# Mutating a minibinder against a Trypanosoma cruzi RHS protein

An isoleucine on the target's first helix sits in the middle of this site, with leucines around it, a glycine-rich stretch to one side and charged residues to the other. The target is a putative retrotransposon hot spot (RHS) protein from Trypanosoma cruzi, and the binder is a 66-residue minibinder with two helices joined by a loop. All structures and binding changes here are computed, and none has been checked by measurement.

Target sequence: MGAKNLLLIILGSHGALVSRALEQLGLRAFMYGEIVSALLKGLNELSSPERDETQKSVLKVNHQGHPTRTVGLTELENGVTRIPMEYGVLYIPKVENFPLVDGFFFLNSPRNTLVGLQMTTAGAHHTITSTVKQFTECLAAYFEGWDELSRDMSWETIYVQHAASKMITKWQRYDVVNTDIVSEKEKEIAWFWKEKVRQYQVSILSRDF

Starting binder: SEERRRLERRLQALYEEMVDLFDRLAQRPPESEEERRRKAIEDARVQPEQQRVFAQIMDVRRRLRQ

Co-folded model of the target and the binder:
């Protein structure tokens, strides 16, 4: 089964229902270099209103670093056995309500980077403090040595959309659920989201393949 | 119609099956001779199944366009 057949499945749903299973197949498209390089030609940077500078996606610069295998992240159990972080792996959460991303992987070049993938049909994708905090806690719980690994790690989030979806065109802001009470920790997370996380959007289009 | 809904449910199940088949092929590289043998057997089982599921997906989608 090659990349062409995967694309035929994903793209052939034009005008049809977008389903969770198609989104899961869309994540696996990032394991094929010819698909990744073609998709990234249309990658859009979503500029933060609080930041003047733009930055190229690390994945766009190093599409050759795309994952080639999957690892499922299952429930954390007693006797916590953390796993080593690996490059070339698409991590797929297998737990209900995994926060923030549908899948993610790491790149080692040009800089150490977490790439989060979010499959969405909506023209906007709101994120809240507890979701971002939960995601960072999940990473620390799953991966050996996460505090040291993440010290200099950059983050990017890519919103991945089918051509039929309403396109995300603007920075997806971080929302606080209760604006009357904002802790110092919540302020740190909001700042981190604005400062350290770059946002991008890509559409899966038949004309790119 | 009832036939269209049946085909859509069938298609969803086929997509889910395809996801599983992609994941079964994309596992950790084997580290021992025994693991290599087990992976070769598994891959030989999975690859034809992917081809069969792909053909069924295309057939169901063709029927849904009619």
């Amino acid at each position: 089964m090659g990349a062409k057949n995967l694309l035929l499945i994903i793209l052939g749903s034009h005008g049809a229902l977008v389903s969770r299973a198609l989104e899961q197949l869309g994540l696996r498209a990032f394991m094929y270099g010819e698909i990744v390089s073609a998709l990234l030609k249309g990658l859009n940077e979503l500029s933060s209103p609080e930041r003047d500078e733009t930055q190229k996606s690390v994945l766009k610069v190093n599409h050759q670093g795309h994952p080639t295998r999957t690892v499922g992240l299952t429930e954390l159990e007693n006797g916590v056995t953390r796993i080593p972080m690996e490059y070339g792996v698409l991590y797929i959460p297998k737990v209900e309500n995994f926060p923030l991303v549908d899948g993610f992987f790491f790149l080692n070049s040009p800089r150490n980077t977490l790439v989060g993938l979010q499959m969405t049909t909506a023209g906007a994708h709101h994120t809240i403090t507890s979701t971002v905090k939960q995601f960072t806690e999940c990473l620390a719980a799953y991966f050996e040595g996460w505090d040291e690994l993440s010290r200099d790690m950059s983050w990017e989030t890519i919103y991945v959309q089918h051509a039929a979806s309403k396109m995300i065109t603007k920075w997806q802001r971080y929302d606080v659920v209760n604006t009357d009470i904002v802790s110092e920790k919540e302020k740190e997370i909001a700042w981190f989201w604005k400062e350290k996380v770059r946002q991008y959007q890509v559409s899966i289009l038949s004309r790119d393949f | 119609s009832e036939e269209r809904r049946r085909l859509e449910r069938r298609l969803q199940a086929l997509y889910e099956e395809m996801v599983d088949l992609f994941d079964r092929l994309a596992q950790r590289p084997p580290e021992s001779e025994e693991e290599r043998r087990r992976k070769a057997i598994e891959d030989a089982r999975v690859q034809p199944e992917q081809q069969r599921v792909f053909a069924q997906i295309m057939d169901v989608r063709r029927r849904l366009r009619q």

Initially, the binder's first helix lays Tyr15, Met18, Val19 and Phe22 across the target's hydrophobic patch around Ile9 and Leu25, while its second helix contributes Phe54, Met58 and Arg61. Every mutation is in the binder, and each variant is compared with its parent, the best design up to that point.

## Arg61→Gln

With Arg61→Gln, predicted binding improves. The arginine, on the second helix, hydrogen-bonds to the backbone of target Leu8 and Ile9 and lies against Ile9 and Gly12. Glutamine keeps the Ile9 hydrogen bond and the Gly12 contact, and binder Met58 now reaches target Leu8. A shorter, neutral donor may suit this uncharged surface better. This variant becomes the parent.

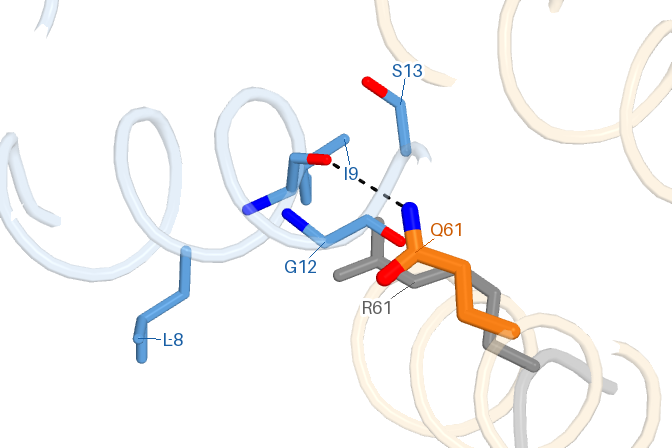
Arg61→Gln beside target Leu8, Ile9, Gly12 and Ser13, with the old side chain gray, the new one orange and target residues blue. These views use one predicted model apiece and draw its polar contacts as dashes; the description keeps to bonds found in a majority of the models.

## Leu64→Phe

Leu64→Phe modifies the binder near its C-terminus, and predicted affinity holds about steady. Neither side chain makes a lasting target contact, so the larger ring presumably has nothing to bury against. The parent stays.

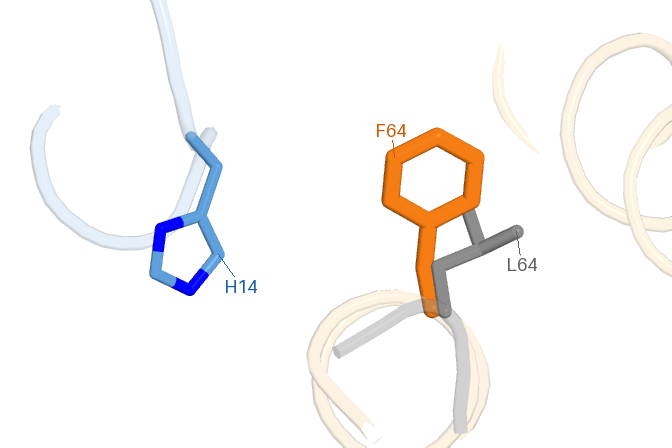
Leu64→Phe with target His14.

## Phe22→Lys and Arg28→Tyr

When you put Phe22→Lys and Arg28→Tyr into the binder, predicted affinity falls sharply, and the model no longer settles on a reliable complex. Binder Phe22 had nestled among target Met1, Leu6, Leu25 and Tyr32, whereas the binder's loop residue Arg28 only grazed target Arg69. A charge in that greasy pocket is the likelier culprit, although the pair cannot be separated.

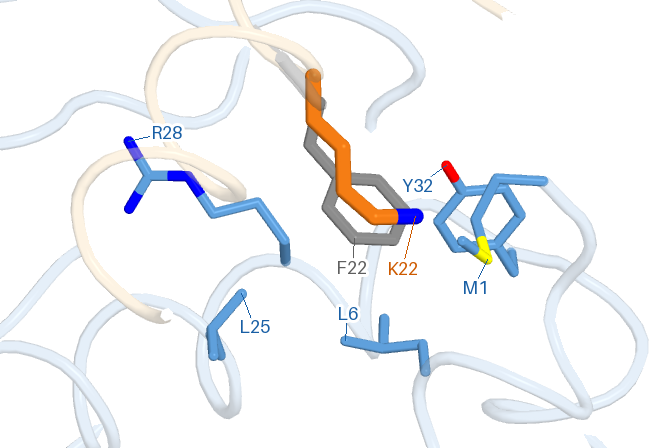
Phe22→Lys, overlaid on the parent's pose, with target Met1, Leu6, Leu25, Arg28 and Tyr32.

## Gln50→Tyr

Gln50→Tyr appears detrimental to binding in the prediction. On the second helix, tyrosine keeps the glutamine's contact with target Met1 and adds a hydrogen bond to Asn5. Meanwhile binder Phe22 trades target Leu6 and Leu25 for Arg28 and Met31. The same trade occurs harmlessly with Leu64→Phe, so the contacts leave this loss unexplained.

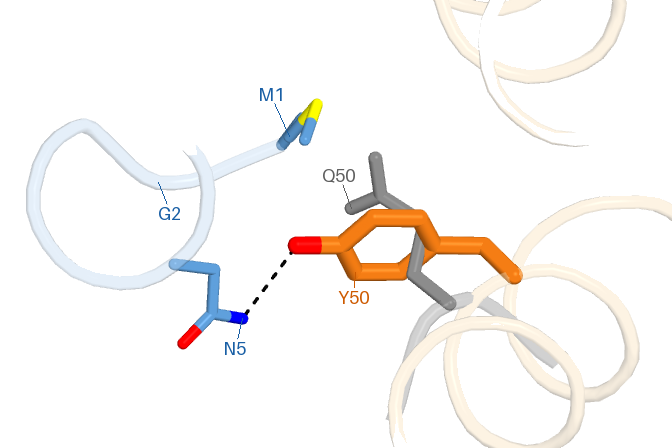
Gln50→Tyr with target Met1, Gly2 and Asn5.

## Phe22→Glu and Phe54→Leu

If the binder undergoes Phe22→Glu and Phe54→Leu, its complex is expected to form less readily. Glutamate hydrogen-bonds to target Tyr32 and still touches Met1, but gives up Leu6 and Leu25. Leucine retains target Asn5 and Ile9 while losing Met1 and Leu8, and binder Met58 slips off Ile9. Both helices shed hydrophobic contact, which a new hydrogen bond apparently cannot repay.

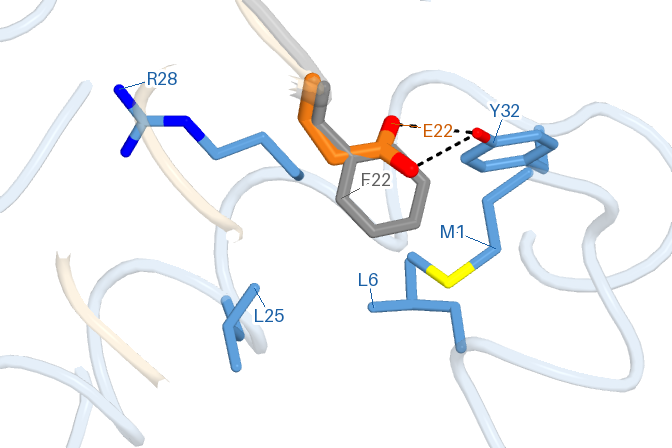
Phe22→Glu with target Met1, Leu6, Leu25, Arg28 and Tyr32.

## Gln51→Asn

The short version for Gln51→Asn is that binding likely stays about the same. The glutamine only brushes target Met1 and Asn5, and the shorter amide brushes just Met1. There seems little to gain or lose at this margin of the second helix, and the parent is kept.

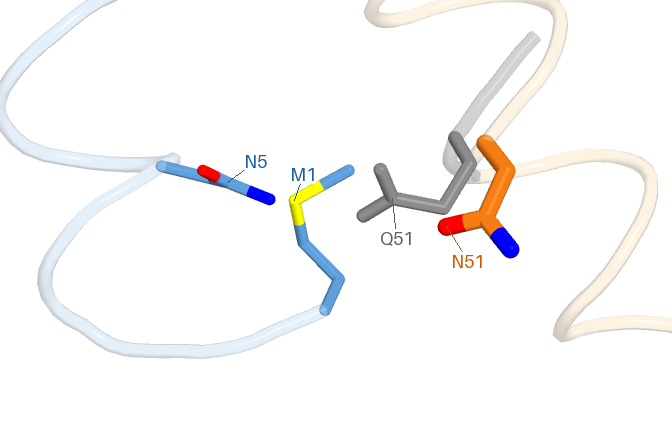
Gln51→Asn with target Met1 and Asn5.

## Phe54→Met and Ile57→Asn

With Phe54→Met and Ile57→Asn, predicted binding is greatly weakened, and no trustworthy docking emerges. In the parent both residues rest on target Ile9, and the phenylalanine also covers Met1, Asn5 and Leu8. Replacing the ring with a flexible chain while making its neighbor polar plausibly undoes the second helix's hydrophobic face.

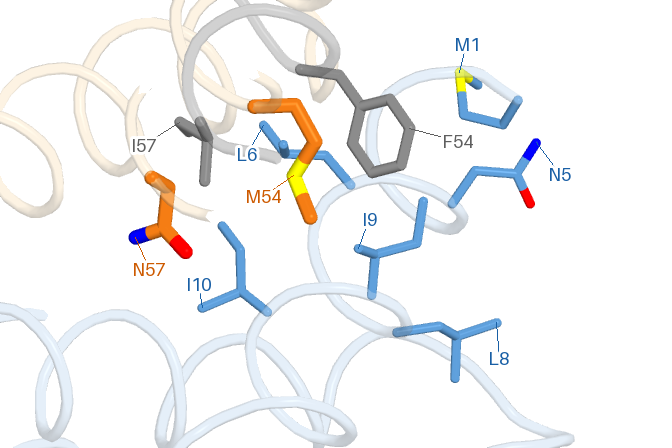
Phe54→Met and Ile57→Asn with target Met1, Asn5, Leu6, Leu8, Ile9 and Ile10.

## Phe54→Ile and Leu64→Tyr

Here the binder is modified through Phe54→Ile and Leu64→Tyr, and its computed affinity drops steeply. Isoleucine reaches only target Asn5, abandoning Met1, Leu8 and Ile9, and binder Met58 loses Ile9 too. The tyrosine finds target Leu17, where leucine had no stable partner. Since position 64 tolerated a ring earlier, I suspect position 54, where a compact, branched side chain cannot span the same surface.

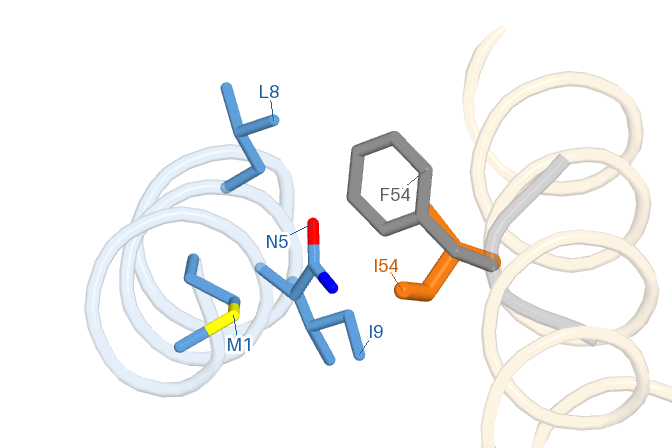
Phe54→Ile with target Met1, Asn5, Leu8 and Ile9.

## Gln12→Asn and Pro48→Ala

Put Gln12→Asn and Pro48→Ala into the binder, and predicted affinity rises. Asparagine keeps the first helix's hydrogen bond to target Ser19, and position 48 stays clear of the target. Binder Leu11 gains target Leu17 and binder Arg65 hydrogen-bonds to the target's Gly12 backbone, though Met58 lets go of target Leu8. The shorter amide may draw the helix closer, or removing proline may steady the second helix, and neither is tested alone. Both mutations pass into the new parent.

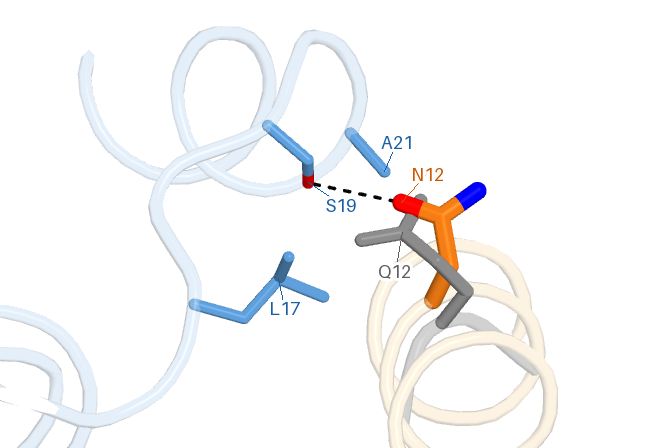
Gln12→Asn with target Leu17, Ser19 and Ala21.

## Asn12→Ala and Val19→Leu

Asn12→Ala with Val19→Leu looks harmful to predicted binding. Alanine cannot hydrogen-bond to target Ser19 and merely skims Ala21. Leucine adds target Ala21 and Arg28 to the valine's Gln24 and Leu25, but binder Asp23 loses target Thr70. The missing hydrogen bond could be responsible, as could extra bulk under the first helix.

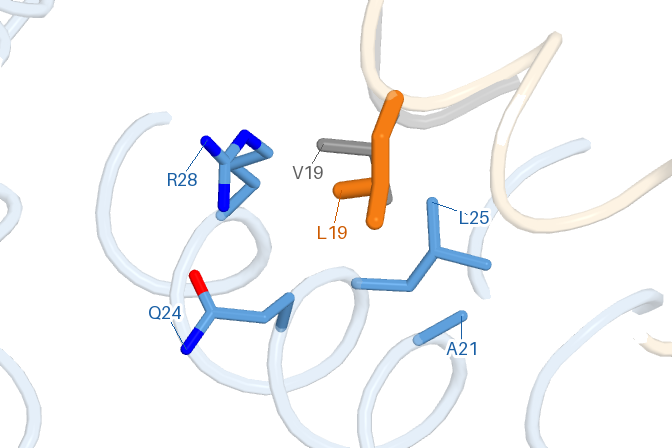
Val19→Leu with target Ala21, Gln24, Leu25 and Arg28.

## Ala26→Leu

If the binder takes Ala26→Leu, the complex is predicted to form less readily. This loop residue keeps its backbone hydrogen bond to target Thr70 and its contact with Met31, but loses Arg69, and binder Asp23 again comes away from Thr70. Where backbone meets backbone, a small side chain probably allows the closest fit.

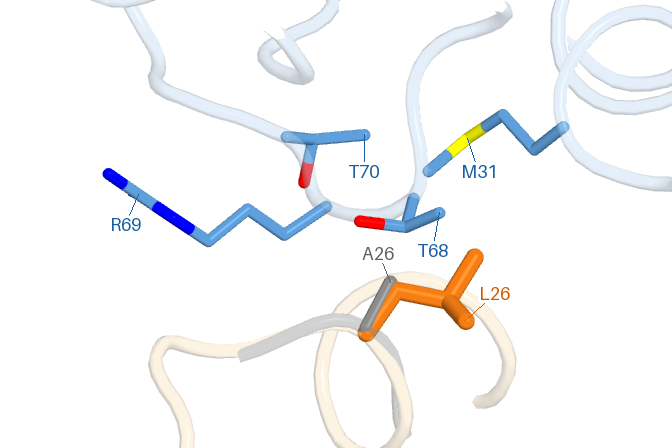
Ala26→Leu with target Met31, Thr68, Arg69 and Thr70.

## Arg4→Ile and Met58→Tyr

In short, Arg4→Ile with Met58→Tyr likely means worse binding. The arginine, early in the first helix, hydrogen-bonded to the backbone of target Ala16, and the methionine leaned on target Ile9. Neither replacement holds a target contact. Isoleucine has no side-chain donor, and tyrosine may be too rigid to follow the methionine's path, so either could carry the cost.

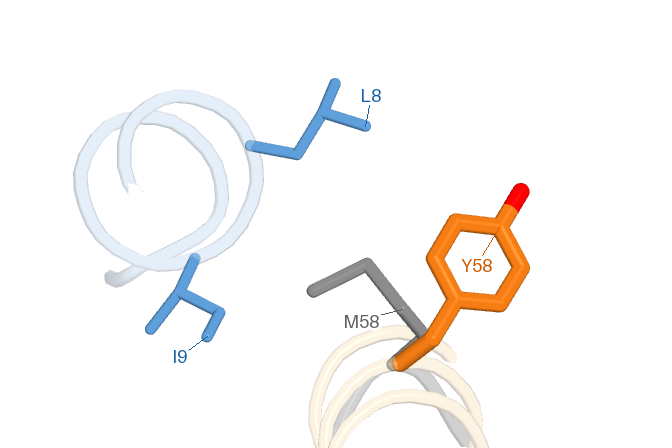
Met58→Tyr with target Leu8 and Ile9.

## Asp23→His and Arg65→Leu

For Asp23→His with Arg65→Leu, the prediction is much weaker binding, with no dependable placement of the binder. The aspartate had formed a salt bridge with target Arg28 and touched Thr70, while the arginine hydrogen-bonded to the target's Gly12 backbone and lay over Gly15. Polar anchors at opposite ends of the interface vanish together, which may explain the size of the loss.

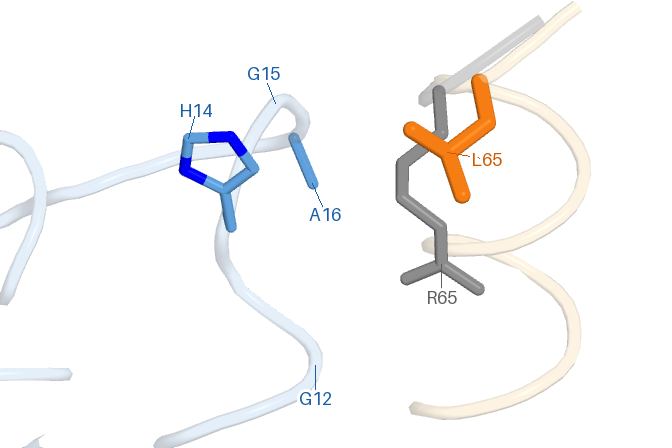
Arg65→Leu, overlaid on the parent's pose, with target Gly12, His14, Gly15 and Ala16.

## Arg28→Lys and Gln61→Arg

Through Arg28→Lys and Gln61→Arg, the binder's modelled affinity falls. Binder Arg28, although close to the like charge of target Arg69, forms a salt bridge with target Glu86 in this parent, and lysine loses it. Arginine at 61 keeps the hydrogen bond to target Ile9 but leaves Gly12 and Ala16, and binder Arg65 loses its bond to Gly12. This agrees with the earlier preference for glutamine, though the lysine may contribute.

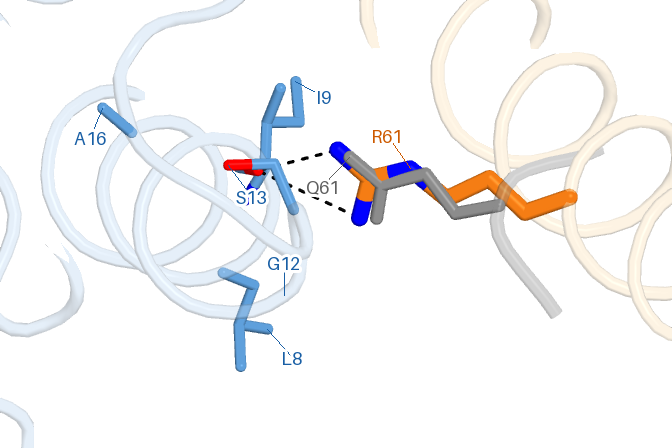
Gln61→Arg with target Leu8, Ile9, Gly12, Ser13 and Ala16.

## Arg28→His and Ile41→Glu

When you introduce Arg28→His and Ile41→Glu, predicted affinity declines. Histidine rests against target Arg69 and hydrogen-bonds to it, but the bridge to target Glu86 is gone. Position 41, on the second helix, holds no target contact in either form. The lost bridge is a reasonable explanation, though glutamate might also disturb the binder's own fold.

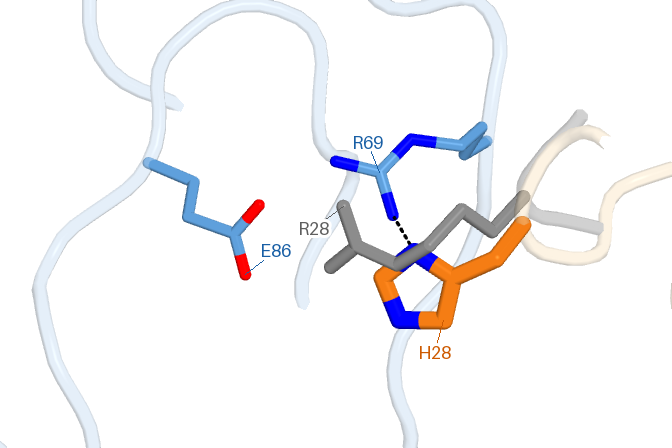
Arg28→His with target Arg69 and Glu86.

## Gln27→Leu

Gln27→Leu appears unfavorable for computed binding. The loop glutamine lightly touches target Arg69 and Thr70, and leucine only Arg69. Farther off, binder Leu11 loses target Leu17 and Met18 loses target Ile9. A hydrophobic side chain may be ill suited to this polar edge, but such faint local contacts do not really explain the result.

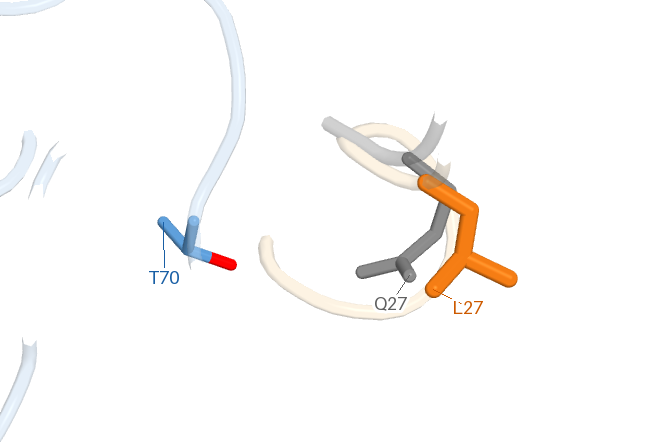
Gln27→Leu with target Thr70.

## Tyr15→Ile and Asp23→Asn

Should the binder undergo Tyr15→Ile and Asp23→Asn, the complex is expected to form less readily. Isoleucine keeps target Ala21, Leu22 and Leu25 but falls short of Ile9, which the tyrosine ring reached. Asparagine hydrogen-bonds to target Arg28 and Lys94 in place of the aspartate's salt bridge to Arg28. Lost reach and lost charge could both matter.

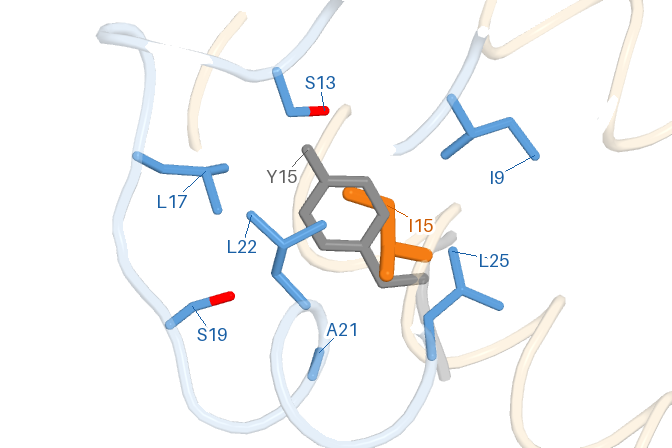
Tyr15→Ile with target Ile9, Ser13, Leu17, Ser19, Ala21, Leu22 and Leu25.

## Tyr15→Ala and Gln27→Trp

The short version for Tyr15→Ala with Gln27→Trp is likely worse binding. Alanine touches only target Ala21, leaving Ile9, Leu22 and Leu25. The tryptophan residue, replacing a glutamine that hardly met the target, lies against target Thr68 and makes backbone hydrogen bonds with it. The whole binder shifts, with Glu8 and Leu11 losing target Leu17. The new loop contacts apparently do not make up for the missing central ring.

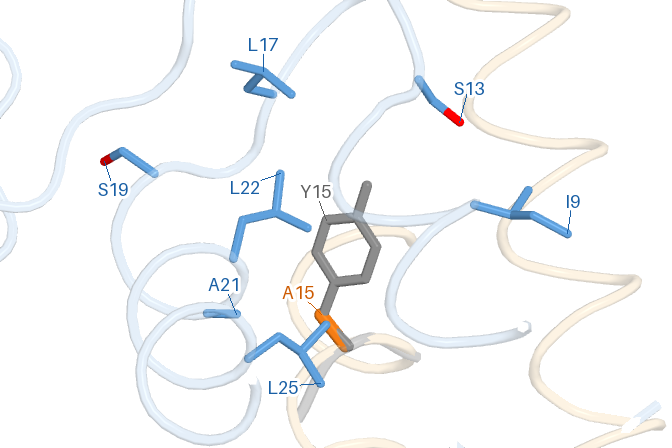
Tyr15→Ala with target Ile9, Ser13, Leu17, Ser19, Ala21, Leu22 and Leu25.

## The resulting design

The best design carries Arg61→Gln, Gln12→Asn and Pro48→Ala. It is predicted to bind far better than the starting binder, and its interface is modelled with confidence.

Final binder: SEERRRLERRLNALYEEMVDLFDRLAQRPPESEEERRRKAIEDARVQAEQQRVFAQIMDVQRRLRQ

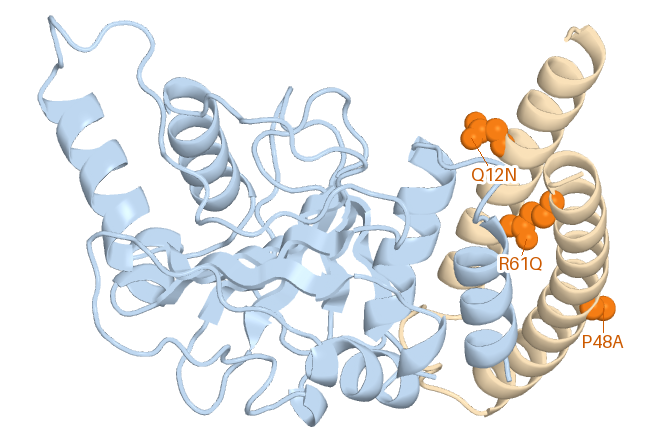
The whole final complex, with the target pale blue, the binder pale orange and side chains that differ from the start as orange spheres.

## What this target wants from a binder

The predictions favor a broad hydrophobic cover over target Ile9 and Leu25. Binder Tyr15, Phe22 and Phe54 supply the rings, with Met18, Val19, Ile57 and Met58 filling in around them. Every variant that replaced one of those rings fared worse, although each also carried another mutation.

Around that core, the models favor precisely placed polar groups. These are Asn12 for target Ser19, a neutral Gln61 for the target's Ile9 backbone, and Arg4 and Arg65 for the backbone at target Ala16 and Gly12. At the other end, they favor an acidic Asp23 opposite target Arg28, a small Ala26 beside target Thr70, and binder Arg28 reaching target Glu86. Alanine at 48 accompanies a predicted gain, while positions 51 and 64 tolerate the single substitutions tried.

The predictions argue against a charge at binder position 22, smaller side chains at 15 or 54, tyrosine at 50 and leucine at 26 or 27. Extra contacts at the rim are no guarantee of better predicted binding, especially when they come at the expense of the hydrophobic center.